# Reading a nanobody interface on a GntR-family regulator

The target is a GntR-family transcriptional regulator from Micromonosporaceae, or possibly one domain of it, and the binder is a nanobody.

Target sequence: MLLSQSVINTGRANRLQGASVPIPPTMNELISDLLKRIEVGELRPGSQIPSTQELSDHYDLSLSTIHRAVARLREQGVLVGRPGRGVFVAERPQH

Starting nanobody: QVQLQESGGGLVQPGGSLRLSCAASGRTSRFYIDGWFRQAPGKGREFVASILSSGRRTDYTDSVKGRFTISRDNAKNTMYLQMNNLKPEDTATYYCARSLTLIKSLNEEDVDHWGQGTQVTVSS

In silico complex, binder last:
Amino acid sequence: MLLSQSVINTGRANRLQGASVPIPPTMNELISDLLKRIEVGELRPGSQIPSTQELSDHYDLSLSTIHRAVARLREQGVLVGRPGRGVFVAERPQH
Amino acid sequence: QVQLQESGGGLVQPGGSLRLSCAASGRTSRFYIDGWFRQAPGKGREFVASILSSGRRTDYTDSVKGRFTISRDNAKNTMYLQMNNLKPEDTATYYCARSLTLIKSLNEEDVDHWGQGTQVTVSS
């Protein structure tokens, strides 16, 4: 949490704004959440995942962190990139 | 197991202001999109505004842009809709809504949880 108000920096999360901002997830938490959505069928095999910018907005993570997470899932065969079309959940031959 | 409860509706004259609140309770995911829909008598429910749980993005239907502001206080698990310069065509039952799906915009068909609605009446 930022101390833009320059008050006391004692680890308090609330910055006196009317709407508090949640603590961003780690890259591992992002990966876990995406894997869970794939497991439960929200993100279906062959479907396109949201864009890097949309994921960045949703999870409040930098574009570079999203890129790294997606790249790791692509290396594991969970996601597949299709040039000009985006990133998709891999087709799996069995469940 | 999420329950949504609206408050803040009422009767107001044209040009007036109201602030709606939507308090969420129960077990919830960290990642969701919240929003407001409204339904005038005899009409379908229409999208008004949405906000990501991160706060990074808000969206509005064209007829409310510049007049309505959606915000949230994640410490209180509460979402707000500040409605300024209210017009008779804003008269409706307002519903708060939450979707747990990973989506870029909030559509009625994607809503997982609805509130019970609060009446807003704008009349001279």

Residues are numbered sequentially along each chain, without an antibody numbering scheme. All structures and binding effects here are computed predictions, not measurements.

The starting design uses all three binding loops. In CDR1, Arg30 forms a salt bridge with target Glu29, and Phe31 rests against target Pro25, Asp33 and Tyr59. CDR2 faces a helix end and the following loop, where its Arg56 pairs with target Asp57 and Asp60. In CDR3, Leu102 sits among target Arg37, Pro50, His58 and Tyr59, while Lys104 pairs with target Glu54. Each trial makes substitutions in the running best, initially this design, and is compared with it.

## Trial 1: R57D and K104R

Binder Arg57, in CDR2, only grazes target Asp57, while Lys104 has its salt bridge to target Glu54. With both replaced, the modelled interaction gets much weaker, and no reliable pose emerges. An aspartate facing an acidic patch is a plausible cause, though the arginine at 104 may contribute.

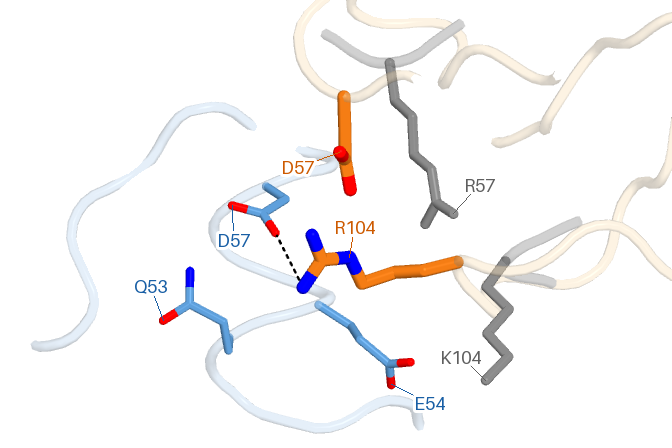
R57D and K104R near target Gln53, Glu54 and Asp57, with old side chains in gray, new ones in orange and target residues in blue. These views use one predicted model apiece and draw its polar contacts as dashes; a bond that most other predictions lack is treated as absent in the text.

## Trial 2: Y32H, T101V and L102N

Tyr32 in CDR1 has no lasting contact, Thr101 lies against target Glu42, and Leu102 fills the pocket between target Arg37, Pro50, His58 and Tyr59. The modelled interaction weakens sharply, again without a dependable pose. Polar asparagine may be a poor match for the pocket's rings, but the three effects cannot be separated.

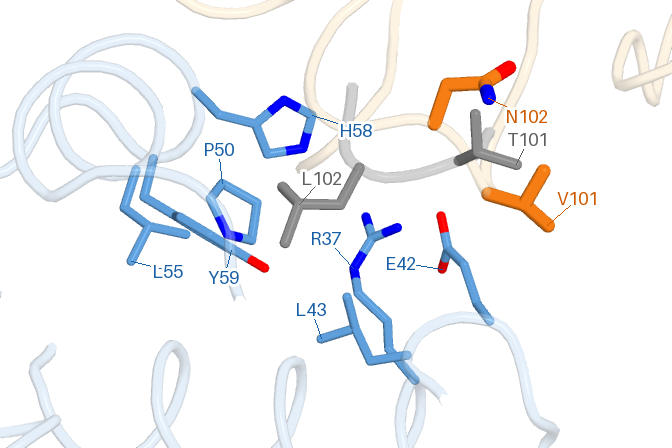
L102N and T101V beside target Arg37, Glu42, Pro50, His58 and Tyr59.

## Trial 3: L52Y, L100S and T101R

Leu52 in CDR2 leans on target Asp57 and His58. In CDR3, the backbone of Leu100 hydrogen-bonds to target Arg37, and Thr101 touches target Glu42. The modelled interaction gets stronger, and all three substitutions enter the running best.

Tyr52 keeps the same partners, Ser100 keeps the backbone bond, and Arg101 brushes target Arg37, Glu42 and His58. Nearby, binder Arg57 settles against target Asp57 as Arg56 loses its salt bridge there, and Ser54 reaches target Asp60. A broader ring at 52 or a positive charge near Glu42 could help, but neither is tested alone.

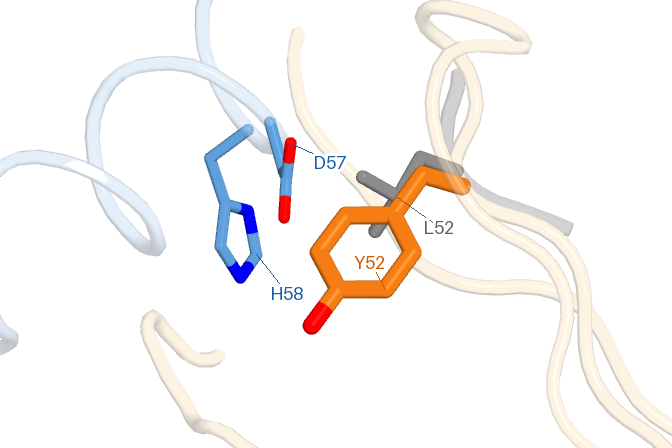
L52Y beside target Asp57 and His58.

## Trial 4: I33W and R56K

Ile33 in CDR1 skims target His58. Arg56 hydrogen-bonds to target Ser56, lies against Asp57 and pairs with Asp60. This combination weakens the modelled interaction. Trp33 finds no steady partner, and Lys56 keeps the salt bridge but loses the hydrogen bond. Arginine's branched tip may serve both partners better, or tryptophan may be too bulky.

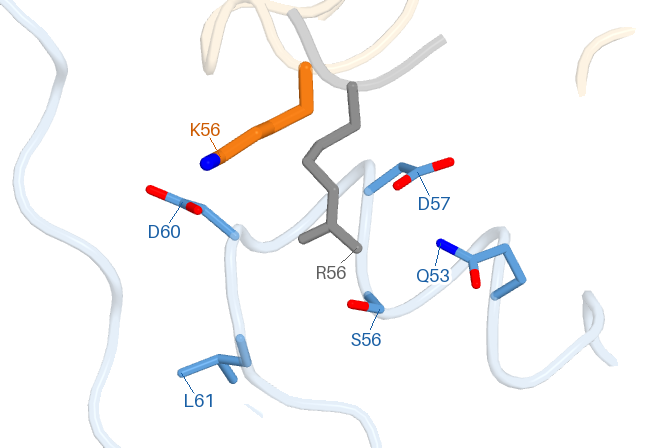
R56K near target Ser56, Asp57 and Asp60.

## Trial 5: I33Y, R57V and I103D

Ile33 lightly touches target His58, binder Arg57 now has a salt bridge to target Asp57, and Ile103 in CDR3 has no steady contact. The modelled interaction becomes far weaker, with no trustworthy pose. Removing a positive charge and adding a negative one probably suits this acidic surface badly, although the large ring at 33 could also matter.

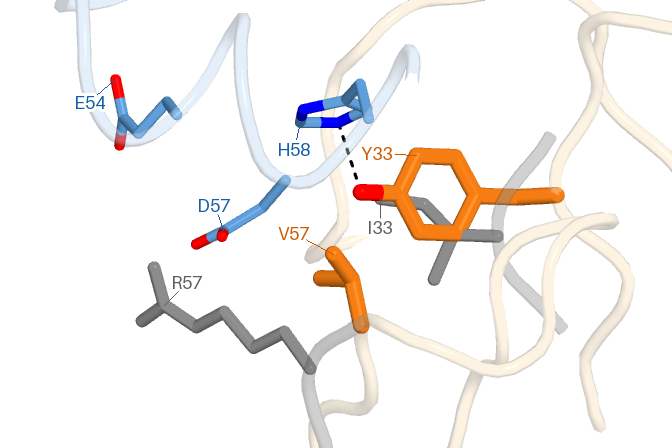
R57V and I33Y near target Glu54, Asp57 and His58.

## Trial 6: L102Y

Leu102 touches target Arg37, Pro50, Leu55, His58 and Tyr59, and its backbone bonds to Glu42. Tyrosine here makes the modelled interaction much weaker.

The new ring reaches target Leu34 and Leu43 and hydrogen-bonds to Arg37 and Tyr59. However, the pose shifts: binder Arg30 and Phe31 leave target Pro25, and Arg30 loses its bond to the target's Ile23 backbone. The pocket seems to accept the ring only at a cost elsewhere.

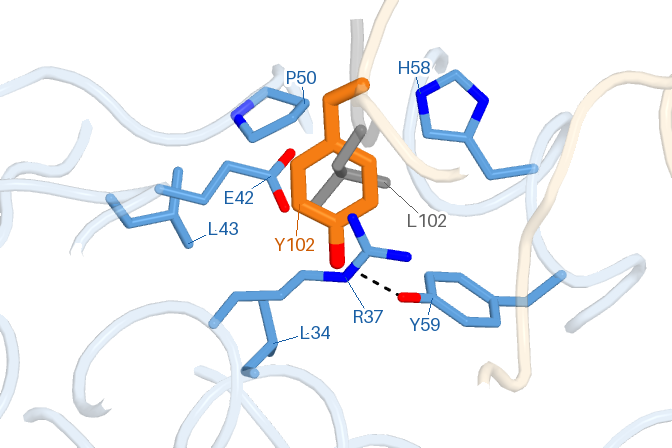
L102Y among target Leu34, Arg37, Leu43, Pro50, His58 and Tyr59.

## Trial 7: R57N, S100Q and K104H

Binder Arg57 pairs with target Asp57, Ser100 bonds through its backbone to target Arg37, and Lys104 lies against target Glu54. The result is a weaker modelled interaction. Gln100 preserves the backbone bond and His104 hydrogen-bonds to Glu54, but Asn57 hardly reaches Asp57. Giving up positive charge beside these acids is a likely cost.

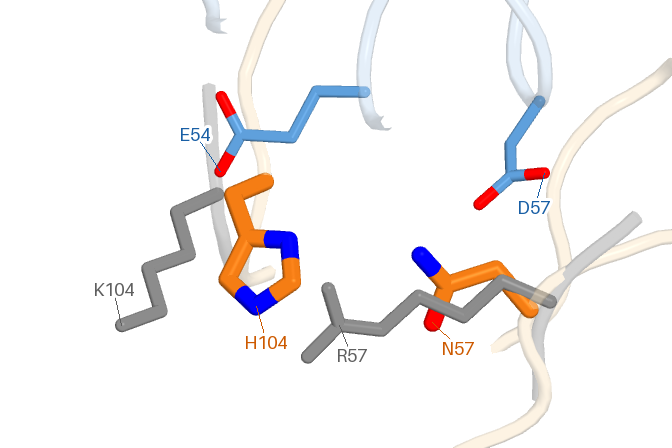
R57N and K104H near target Glu54 and Asp57, with the old binder laid onto the new pose.

## Trial 8: R57K

Lysine replaces the CDR2 arginine that pairs with target Asp57. The modelled interaction gets weaker. Lys57 only grazes the aspartate, and framework Asn74 slips off target Pro22. Since the charge is unchanged, arginine's reach and flat hydrogen-bonding tip probably matter too.

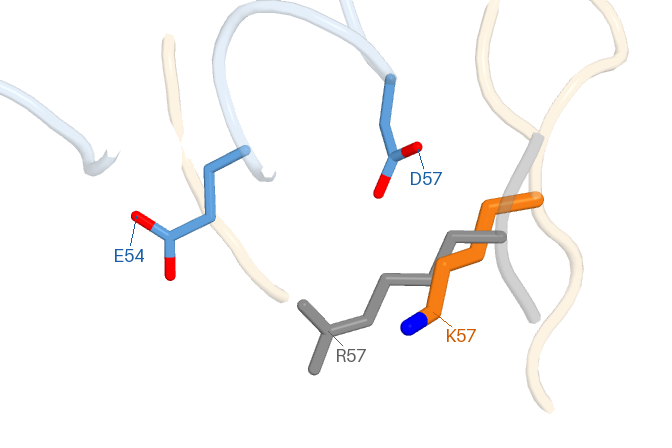
R57K near target Glu54 and Asp57.

## Trial 9: I33V

Ile33, in marginal contact with target His58, is shortened by a methyl group. The modelled interaction strengthens, and Val33 joins the running best. Valine touches His58 just as lightly, so the contacts do not explain the gain. A smaller side chain may let the loops settle more easily, which would also fit the trials containing tryptophan and tyrosine here.

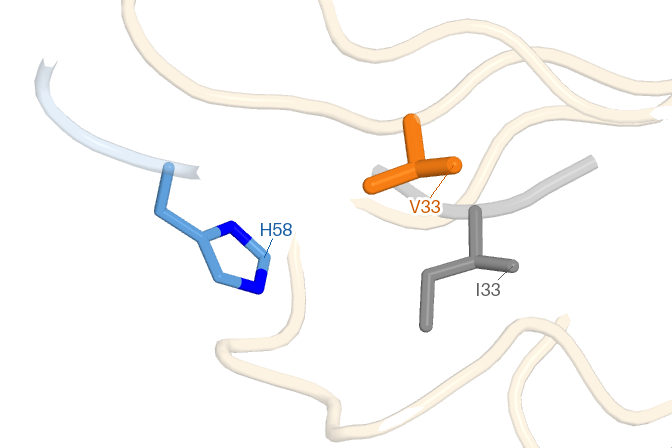
I33V near target His58.

## Trial 10: Y52R and I103L

Tyr52 rests on target Asp57 and His58, and the backbone of Ile103 now hydrogen-bonds to His58. Together, these substitutions leave the modelled interaction far weaker. Arg52 makes only glancing contact, and Leu103 has no steady partner. Either loss could be responsible, and adding positive charge near an acid does not make up for them.

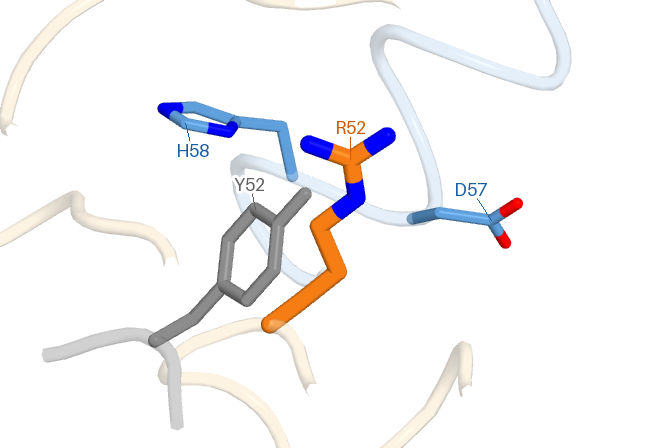
Y52R beside target Asp57 and His58.

## Trial 11: R56K and L102V

Arg56 engages target Ser56, Asp57 and Asp60, while Leu102 occupies its pocket. The modelled interaction gets much weaker. Lys56 again lacks the bond to Ser56, Val102 falls short of target Leu55, and binder Arg57 loses its salt bridge. Valine may underfill the pocket, but it shares the outcome with the lysine.

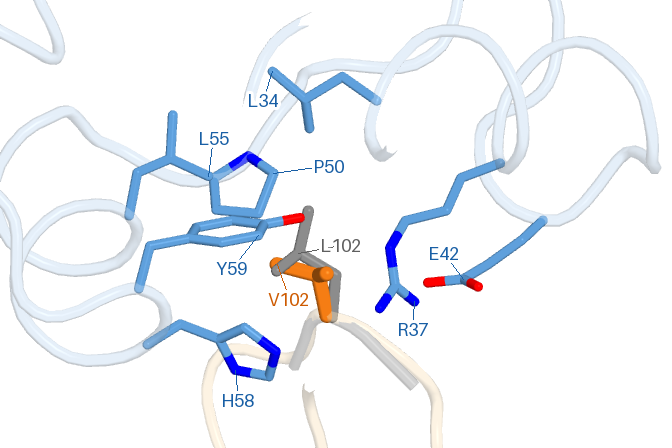
L102V among target Arg37, Pro50, Leu55, His58 and Tyr59.

## Trial 12: R30G and S54T

Arg30 bonds to the target's Ile23 backbone, rests on Pro25 and pairs with Glu29. Ser54 in CDR2 bonds to the target's Asp57 backbone and touches Asp60. Here the modelled interaction weakens. Thr54 keeps serine's contacts, whereas Gly30 merely brushes target Pro22. The pose shifts, and binder Arg57 leaves target Asp57. Losing the CDR1 anchor looks the likelier cause.

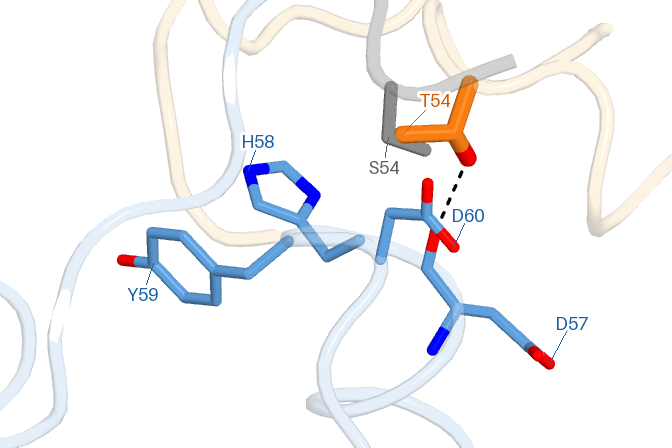
S54T near target Asp57, His58, Tyr59 and Asp60.

## Trial 13: L102M

Leu102, in the pocket lined by target Pro50, Leu55, His58 and Tyr59, becomes a longer, unbranched hydrophobic residue. A much weaker modelled interaction follows. Met102 keeps leucine's partners and adds target Leu34, while binder Arg57 no longer nestles against target Asp57. These contacts hardly explain so large a drop, but the variants so far suggest that leucine's particular shape matters.

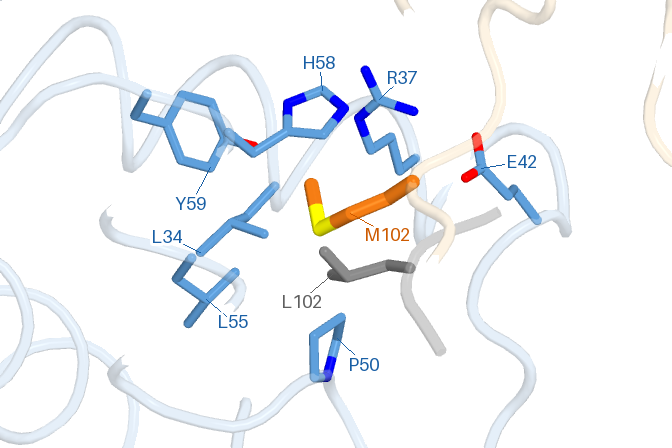
L102M among target Leu34, Arg37, Pro50, Leu55, His58 and Tyr59.

## Trial 14: I51F and D110N

Neither Ile51 in CDR2 nor Asp110 in CDR3 has a steady target contact. The modelled interaction gets stronger, and both substitutions pass into the running best. The pose shifts, Phe51 skims target Asn14, and Asn110 still has no steady partner. The contacts reveal little: altered loop support or reduced negative charge might be responsible.

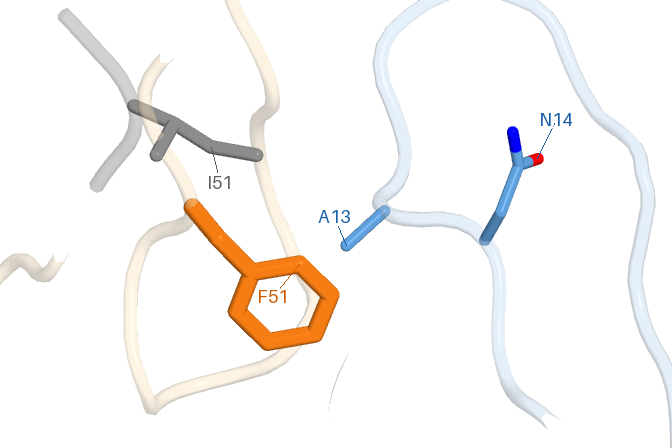
I51F near target Ala13 and Asn14.

## Trial 15: G55Q, R56Q and R57N

In CDR2, Gly55 grazes target Arg12, Arg56 pairs with target Asp60, and Arg57 pairs with target Asp57. The modelled interaction weakens greatly. In a shifted pose, Gln55 lies against both aspartates, Gln56 brushes target Leu16 and Pro22, and Asn57 loses contact. Neutral amides probably cannot replace the salt bridges, and losing glycine may also constrain the loop.

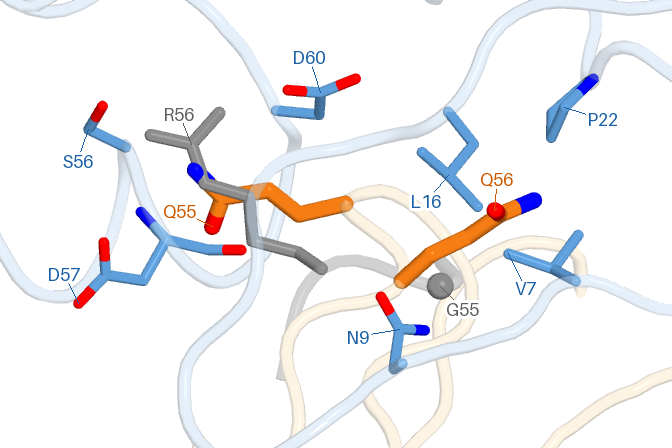
R56Q and G55Q near target Leu16, Pro22, Ser56, Asp57 and Asp60.

## Trial 16: S53L

Ser53 in CDR2 sits just within reach of target Pro22. With leucine there, the modelled interaction is weaker. Leu53 does settle against the proline, but the pose shifts, suggesting that the added bulk disturbs the overall fit.

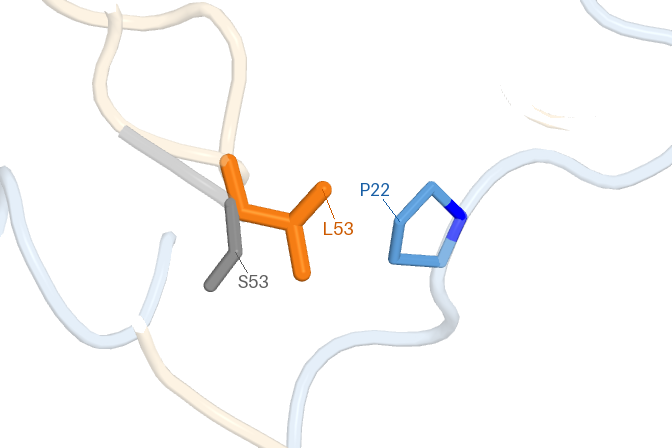
S53L beside target Pro22.

## Trial 17: L102H and I103L

Leu102 fills its pocket, and the backbone of Ile103 bonds to target His58. The modelled interaction gets weaker. In the shifted pose, His102 only skims target Arg37 and His58, while Leu103 takes over the contacts with Arg37, Pro50, His58 and Tyr59. Binder Lys104 leaves target Glu54. The neighboring leucine may partly compensate, at the price of moving the loop.

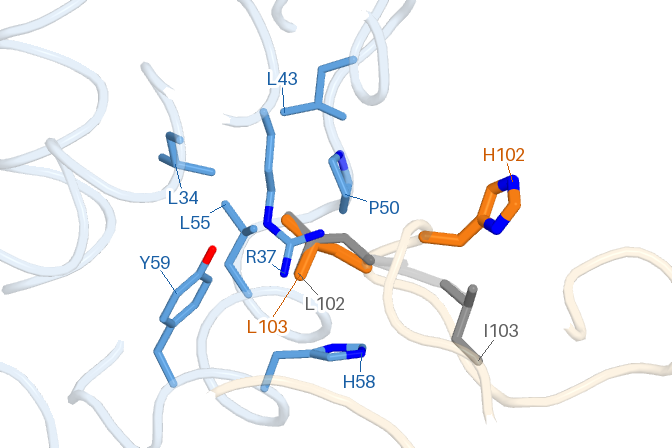
L102H and I103L near target Arg37, Pro50, His58 and Tyr59.

## What this target wants

The overall best design comes from trial 14 and carries I33V, I51F, L52Y, L100S, T101R and D110N. Its modelled interaction is much stronger than the start's, and its interface is confidently predicted.

Final nanobody: QVQLQESGGGLVQPGGSLRLSCAASGRTSRFYVDGWFRQAPGKGREFVASFYSSGRRTDYTDSVKGRFTISRDNAKNTMYLQMNNLKPEDTATYYCARSSRLIKSLNEENVDHWGQGTQVTVSS

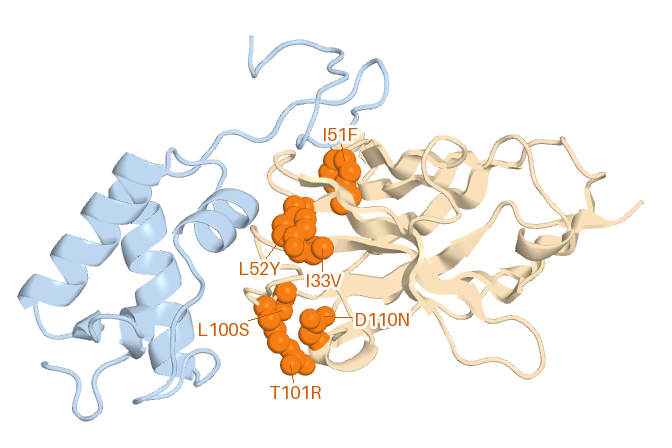
The whole final complex, with the target in pale blue, the binder in pale orange and side chains that differ from the start as orange spheres.

The predictions favor leucine at binder position 102, among target Arg37, Pro50, His58 and Tyr59. Tyrosine and methionine each lower predicted binding alone, as does every combination replacing this leucine. Around it, the backbones of binder residues 100, 102 and 103 bond to target Arg37, Glu42 and His58, respectively.

They also favor positive side chains facing the target's acids: Arg56 at Asp60, Arg57 at Asp57, Arg30 at Glu29 and Lys104 near Glu54. The evidence is cleanest at 57, where even lysine falls short. Binder Phe31 and Tyr52 supply aromatic packing, and compact Val33 is preferred to isoleucine. Phe51, Ser100, Arg101 and Asn110, like Tyr52, are supported only in combination.

The models argue against stripping positive charge from CDR2, adding acids near the interface, and enlarging position 53 or 102, even when the larger side chain gains contacts.